Methionine is the signature residue of this site on Calmodulin-2, a calcium-sensing protein. Its flexible, oily side chain recurs across the target's surface among phenylalanines, leucines and many acidic residues. The binder is a 64-residue miniprotein with two helices.

Target sequence: MADQLTEEQIAEFKEAFSLFDKDGNGNITTKELGTVMRSLGQNPTEGELQDMINEVDADGNGTIDFPEFLTMMARKMKDTDSEEEIREAFKVFDKDGNGFISAAELRHVMTNPGEKLTDEEVDEMIREADIDGDGQVNYEEFVKMMTSK

Starting binder sequence: SREVRRLRRLTKASAAGAVISAFLYLLAKAKGSSEEEINFYKSKAKIYLYYFMYYEERYMKAKQ

This is the structural model for those sequences.
């Protein structure tokens, strides 16, 4: 994962990770994780917060550092650089199995977590995926576009 | 330029979405949520990650 991302891409992820690293020391404690999860409308128990950290914390020191988080993302979110992996991610939202999802469905997916995106940012992302502008996202075509230069 | 600023904003938004979705995925696993909920957040994180790479690459080209 890390060797598939440029230094600039890694820096942007580190900046985004800082949403959870309030002191800026490169490590997320259960306290910090709980604070951010509650701001997103979640109410995790202390045990759940610990379980989240344990899933990522390779060295067992009770915190999440950025390299561990990046490694977890590579293993769980992008374990290959294949079009098949991203196609399967879109397919989760294709209830009919027909190779399309509606722009409205994709909008719902992209706005559900209490995240920092504005409605205009989501609209731009949806418009990027709706190549034909017909309100239906042919995600195989979009995936090919995203994985090519 | 306006396009450079747009791409920068979408790059940052996509990175934030990916990180947030990844942690929501971890929470769903920790709660013992249904496989449907776990896969929902996992897939959302993947989609944000690919949007991030798409926008960041275009941002770097546009700012040159």
């Amino acid at each position: 994962m890390a060797d598939q991302l440029t230094e600039e891409q890694i820096a942007e992820f580190k900046e985004a990770f800082s949403l959870f690293d309030k002191d800026g020391n490169g490590n997320i404690t259960t306290k910090e994780l709980g604070t951010v999860m509650r701001s997103l409308g979640q109410n995790p128990t202390e045990g759940e917060l610990q379980d989240m950290i344990n899933e990522v914390d390779a060295d067992g020191n009770g915190t999440i550092d950025f390299p561990e988080f990046l490694t977890m993302m590579a293993r769980k979110m992008k374990d290959t650089d294949s079009e098949e992996e991203i196609r399967e991610a879109f397919k989760v939202f294709d209830k009919d199995g027909n190779g399309f999802i509606s722009a409205a469905e994709l909008r719902h997916v992209m706005t559900n977590p209490g995240e920092k995106l504005t409605d205009e940012e989501v609209d731009e992302m949806i418009r990027e995926a709706d190549i034909d502008g017909d309100g239906q996202v042919n995600y195989e075509e979009f995936v090919k576009m995203m994985t090519s230069k | 330029s306006r396009e450079v600023r747009r791409l920068r904003r979408l790059t940052k938004a996509s990175a934030a979405g990916a990180v947030i979705s990844a942690f929501l995925y971890l929470l769903a696993k920790a709660k013992g949520s249904s496989e449907e909920e776990i896969n929902f957040y996992k897939s959302k994180a993947k989609i944000y990650l690919y949007y991030f790479m798409y926008y960041e690459e275009r941002y770097m080209k546009a700012k040159q």

All structures and binding outcomes here are predictions, with no measurements behind them. Each step makes replacements in the working design, the best binder so far, and is compared with it.

## Step 1: A16L

What does A16L, a larger side chain on the binder's first helix, do?

Prediction: Computed binding stays about the same, and the replacement is not kept. The binder's alanine only grazes target Ala16 and Leu19, whereas leucine rests against both and reaches Phe20 and Leu117. The contacts do not explain why this extra nonpolar packing brings no gain.

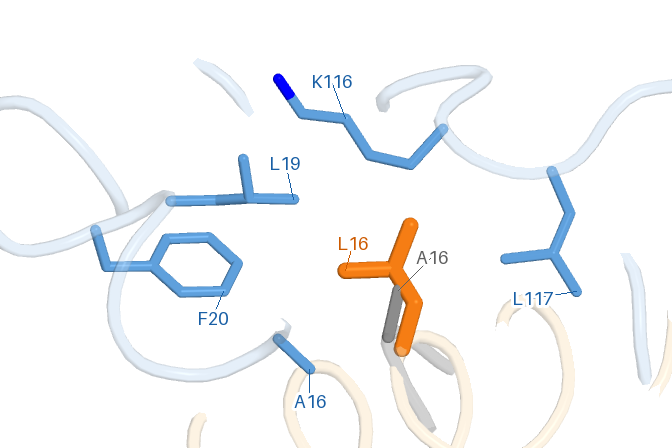
A16L, with the old side chain in gray, the new one in orange, and target Ala16, Leu19, Phe20 and Leu117 in blue. Dashes in these pictures mark polar contacts in a single prediction; the text follows the consensus of the predictions, so the two can differ.

## Step 2: I20Y+Y51L+F52N

How does I20Y+Y51L+F52N, spanning both helices, fare?

Prediction: The calculation disfavors it, so the starting design stays. Binder Ile20 originally meets target Leu40, Tyr51 lies among target Met110, Met125, Phe142 and Met146, and Phe52 covers target Phe13. The variant cannot be placed reliably. Removing aromatic rings from nonpolar surfaces may be costly, but no single replacement can be blamed.

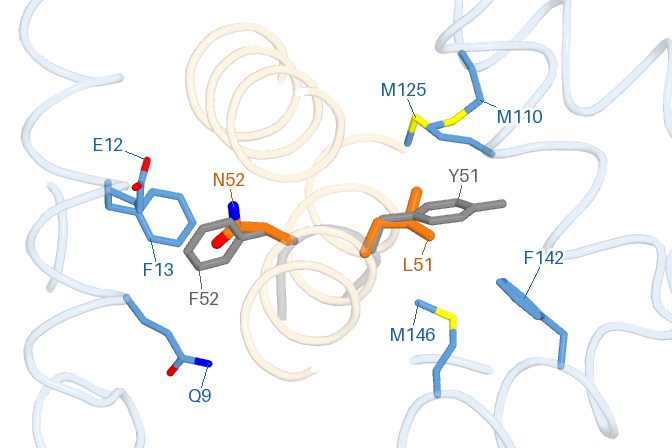
Y51L and F52N laid onto the earlier pose, near target Phe13, Met110, Met125 and Phe142.

## Step 3: Y25E

What happens when Y25E puts an acid on the first helix?

Prediction: Computed binding goes up, and this becomes the working design. Binder Tyr25 lies against target Lys76 and Met77; glutamate trades that packing for a salt bridge with Lys76. Although the target is acidic overall, this spot offers a positive charge, which probably suits a carboxylate better than a ring.

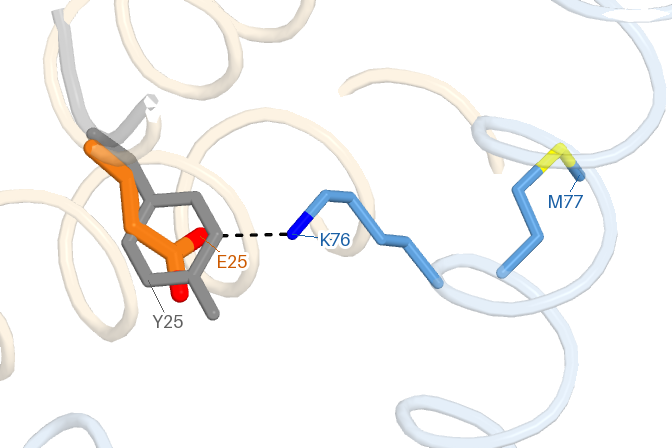
Y25E beside target Lys76 and Met77.

## Step 4: F40V+S43L+K46Y

How does the second helix respond to F40V+S43L+K46Y?

Prediction: Predicted affinity is far lower, and the set is dropped. Binder Val40 still touches target Phe93, and Leu43 reaches target Phe90 and Val109, but Tyr46 loses the lysine's salt bridge to target Glu85. The binder shifts, and its Arg6 parts from target Glu124. Added bulk, lost charge or both could be responsible.

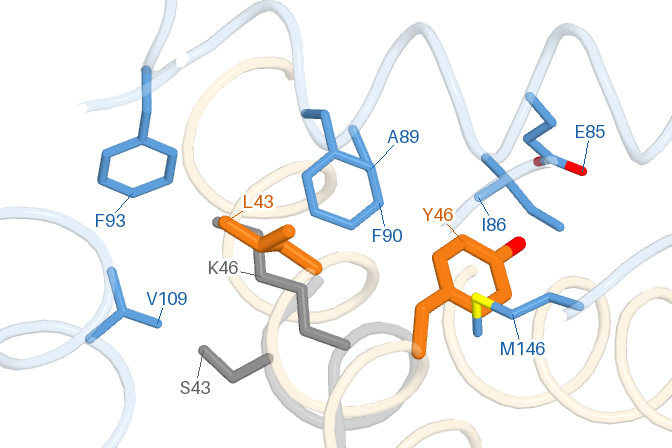
S43L and K46Y, with the old binder laid onto the new pose, near target Glu85, Ala89 and Phe93.

## Step 5: E56H

Does E56H, late in the second helix, make a difference?

Prediction: Computed binding is essentially unchanged, so binder Glu56 stays. The glutamate hydrogen-bonds to target Gln9 but sits near the like charge of target Glu8. Histidine touches both without the hydrogen bond, so relief from repulsion may offset the lost bond.

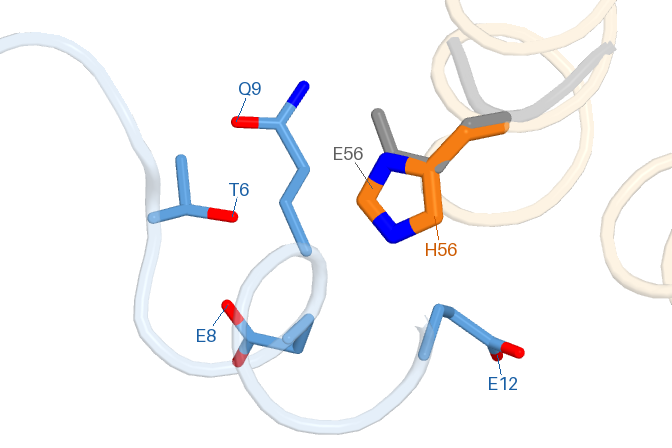
E56H near target Thr6, Glu8, Gln9 and Glu12.

## Step 6: F23V+E25S+L27F

What follows from F23V+E25S+L27F on the first helix?

Prediction: Computed binding goes down sharply, and none is kept. Binder Phe23 fills a pocket of target Phe20, Leu33, Met52, Ile64, Phe69 and Met72, of which valine reaches only Phe20. Serine gives up the salt bridge to target Lys76, while Phe27 adds contact with target Pro44 and Glu48. The emptied pocket and missing bridge are plausible causes, though their effects are not separated.

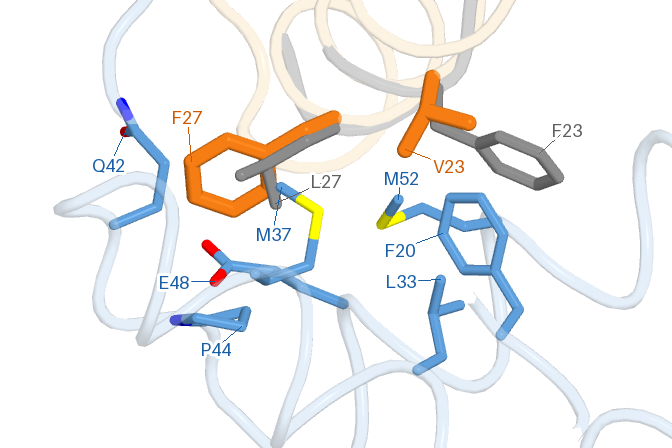
F23V and L27F among target Phe20, Leu33, Met37, Pro44 and Met52.

## Step 7: F40Y

What comes of adding a hydroxyl to the second helix with F40Y?

Prediction: The calculation has no real preference, and binder Phe40 remains. Either ring leans on target Phe93, which suggests that the hydroxyl adds little to this aromatic contact.

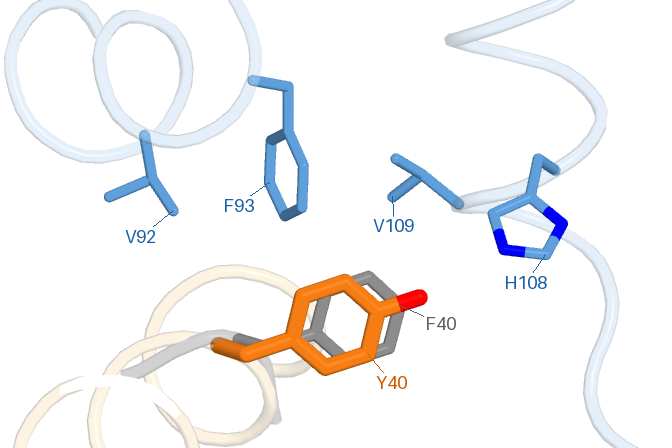
F40Y near target Val92, Phe93, His108 and Val109.

## Step 8: Y50A+Y51L+M53L

Where does Y50A+Y51L+M53L, in the middle of the second helix, lead?

Prediction: It is strongly disfavored by the calculation and set aside. In the working design, binder Tyr50 and Tyr51 both touch target Phe142 and hydrogen-bond to the target backbone, at Val143 and Met125 respectively. The variant sits differently altogether, with Leu51 by target Phe93 and Leu53 by target Glu48. Together the replacements seem to remove something that holds the helix in place.

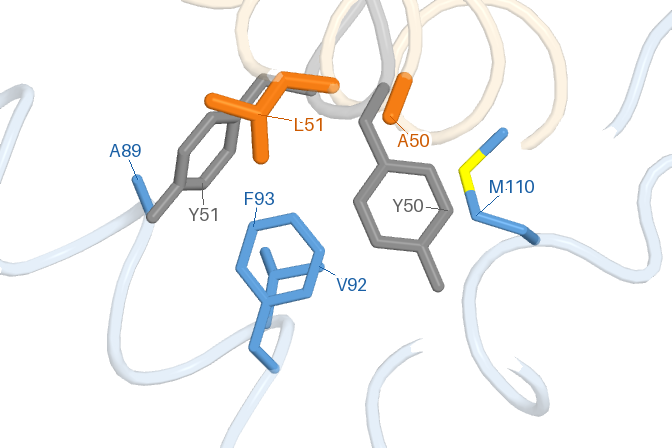
Y51L and Y50A, with the old binder laid onto the new pose, near target Ala89, Val92, Phe93 and Met110.

## Step 9: F23L

What does F23L do in the first helix?

Prediction: Predicted affinity is lower, so binder Phe23 stays. Leucine keeps target Phe20 and picks up Met37, but loses Leu33, Met52, Ile64, Phe69 and Met72. Being nonpolar is apparently not enough here: the broad ring spans a pocket that the smaller, branched side chain only partly fills.

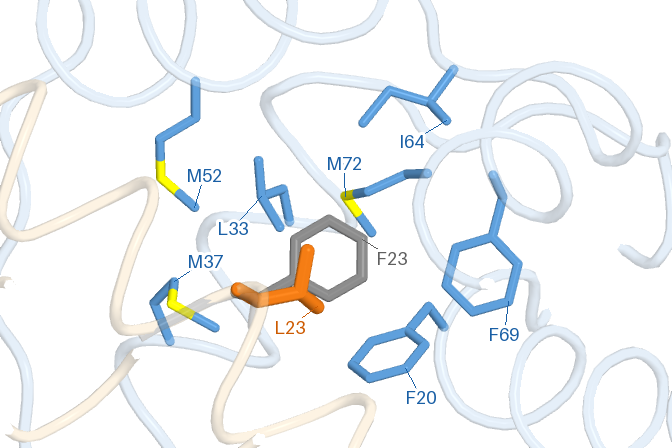
F23L among target Phe20, Leu33, Met37, Met52 and Phe69.

## Step 10: F23K

And what about a charge at the same position, with F23K?

Prediction: Computed binding falls steeply, and the lysine is not adopted. No trustworthy structure emerges, so its contacts are unknown. A likely reason for the fall is that lysine both removes the ring and brings a charge to an oily pocket, where little could make up for its lost water.

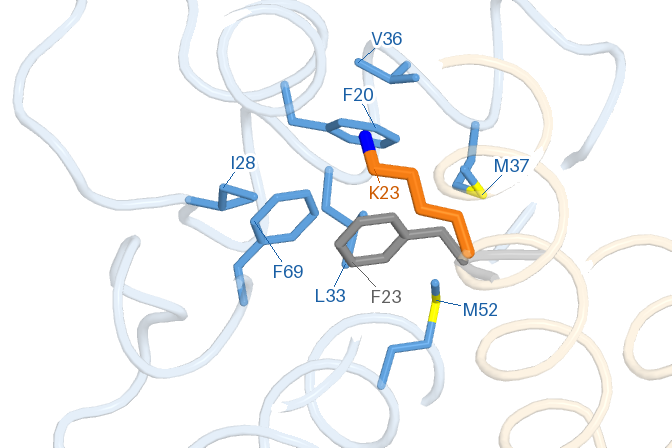
F23K laid onto the earlier pose, among target Phe20, Ile28, Leu33, Met52 and Phe69.

## Step 11: R9V

Does R9V, early in the first helix, matter?

Prediction: Predicted affinity holds level, and binder Arg9 is retained. Arginine lies against target Glu121 without forming a salt bridge, and valine touches the same residue. The positive charge appears to contribute little here.

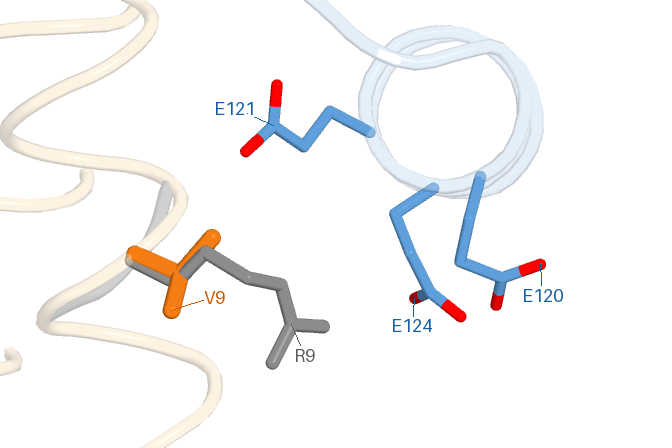
R9V near target Glu120, Glu121 and Glu124.

## Step 12: K12Y

What is the effect of trading charge for a ring with K12Y?

Prediction: Computed binding hardly moves, leaving the working design as it is. Binder Lys12, on the first helix, forms salt bridges with target Glu12 and Glu15, while tyrosine simply rests on Glu15. Binder Arg8, a helical turn away, takes over the bridges, which may cushion the loss.

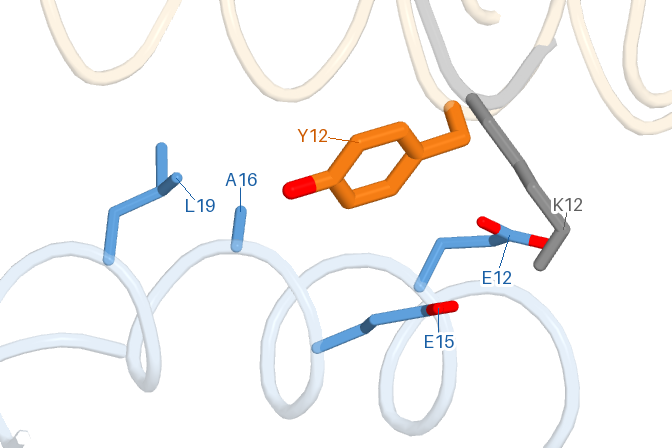
K12Y near target Glu12, Glu15, Ala16 and Leu19.

## Step 13: Y50A

How does Y50A behave on its own?

Prediction: It is favored by the calculation and joins the working design. Alanine keeps contact with target Ile86 and Met146, giving up the tyrosine's contacts with Phe142, Val143 and Thr147 and its backbone hydrogen bond. The contacts alone do not explain the gain; perhaps the ring crowds this spot. The result also suggests that the loss in step 8 involves Y51L, M53L or the combination.

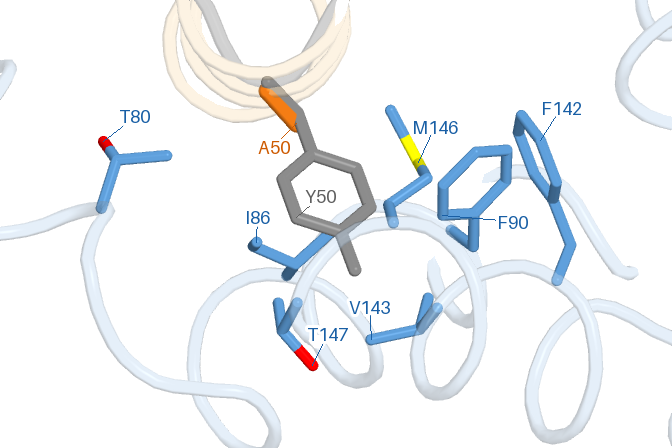
Y50A among target Ile86, Phe142, Val143, Met146 and Thr147.

## Step 14: F52Y

What does F52Y bring to the second helix?

Prediction: Predicted affinity is about the same, and the working design is unchanged. Tyrosine keeps the ring against target Phe13 and Met77 and adds a hydrogen bond to target Glu12. Meanwhile binder Lys12 loses its salt bridge to that glutamate, so one polar interaction may merely substitute for another.

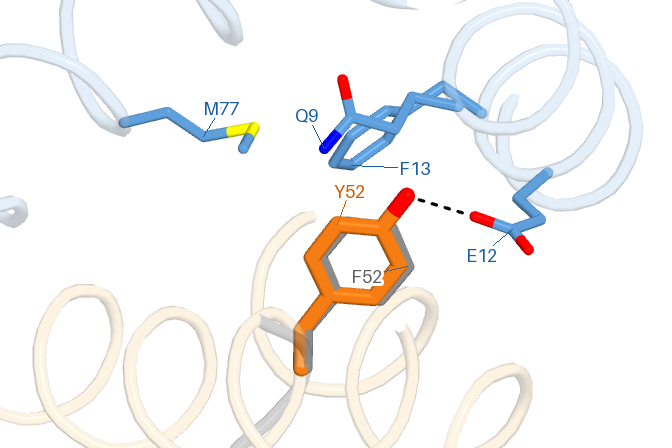
F52Y near target Gln9, Glu12, Phe13 and Met77.

## Step 15: L49W

How is the larger side chain of L49W received?

Prediction: Computed binding goes down, so binder Leu49 stays. Tryptophan retains target Phe13, Met77 and Thr80, and exchanges Lys76 for Leu5. Its neighbors on the second helix, Phe52 and Met53, both lose touch with target Met77, suggesting that the bulky ring disturbs the packing around it.

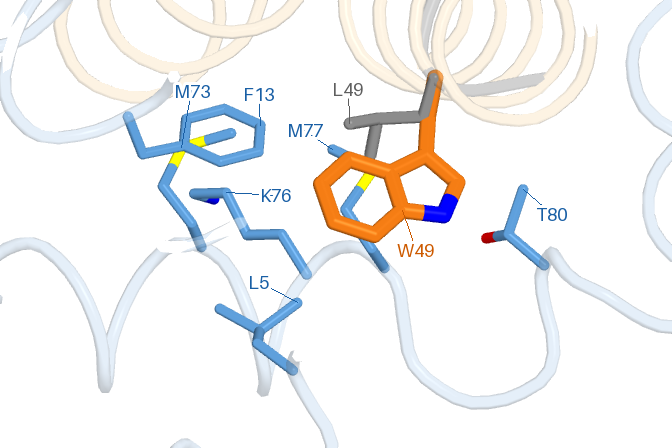
L49W among target Leu5, Phe13, Lys76, Met77 and Thr80.

## Step 16: L24F+L27V+E56R

What results from L24F+L27V+E56R, across both helices?

Prediction: The calculation disfavors the set, and it is not carried forward. Binder Phe24 adds contact with target Met37 and Leu40, and Arg56 gains a salt bridge to target Glu8 and a hydrogen bond to Thr6. However, Val27 lacks the leucine's reach to target Gln42 and Pro44, and binder Phe23 exchanges target Met52 for Met37. Altered packing there may outweigh the gains, though no replacement is isolated.

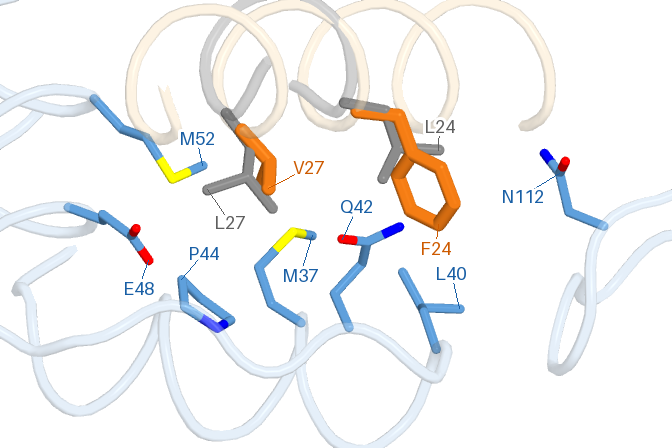
L27V and L24F near target Met37, Leu40, Gln42, Pro44 and Met52.

## Step 17: A16L+K44R+F52Y

What happens when A16L+K44R+F52Y changes both helices together?

Prediction: Predicted affinity is higher, and all three are kept. Binder Leu16 nestles against target Ala16, Leu19, Lys116 and Leu117, and Tyr52 hydrogen-bonds to target Glu12. Binder Arg44 repeats the lysine's hydrogen bonds to target Asn112 and the Val109 backbone. A16L and F52Y are each neutral in earlier steps, but K44R is never tested alone, so the gain can only be assigned to the combination.

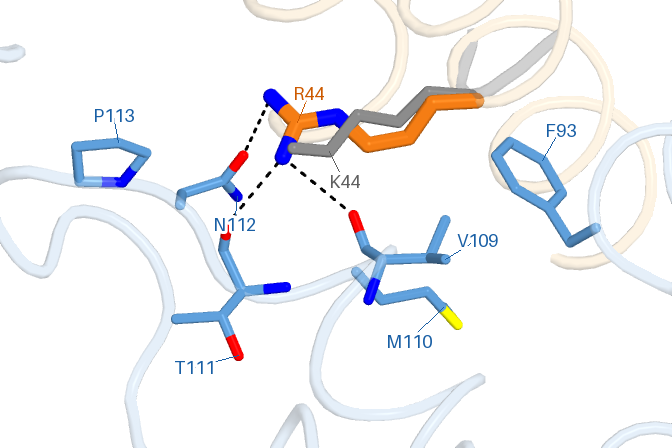
K44R near target Phe93, Val109, Met110 and Asn112.

The best design overall carries A16L+Y25E+K44R+Y50A+F52Y, and its predicted affinity is far higher than that of the start.

Final binder sequence: SREVRRLRRLTKASALGAVISAFLELLAKAKGSSEEEINFYKSRAKIYLAYYMYYEERYMKAKQ

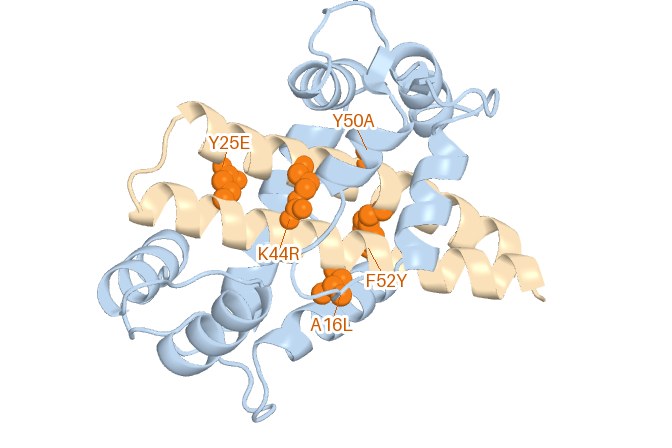
The final complex, with the target in pale blue, the binder in pale orange, and side chains that differ from the start as orange spheres.

What does this target want from a binder? On the first helix, the predictions favor phenylalanine at position 23, filling the pocket around target Phe20 and Phe69, and glutamate at 25, facing target Lys76. On the second, they favor alanine over tyrosine at 50 and leucine over tryptophan at 49. Binder Leu16, Arg44 and Tyr52 are favored as a group. Binder Tyr51, among the target's methionines, and Lys46, paired with target Glu85, also look worth keeping, though that evidence comes only from combined replacements.

The calculation tolerates the single replacements tried at binder positions 9, 12, 40 and 56. It argues against a smaller or charged side chain at 23, and against assuming that a bigger ring or a richer set of contacts means higher predicted affinity.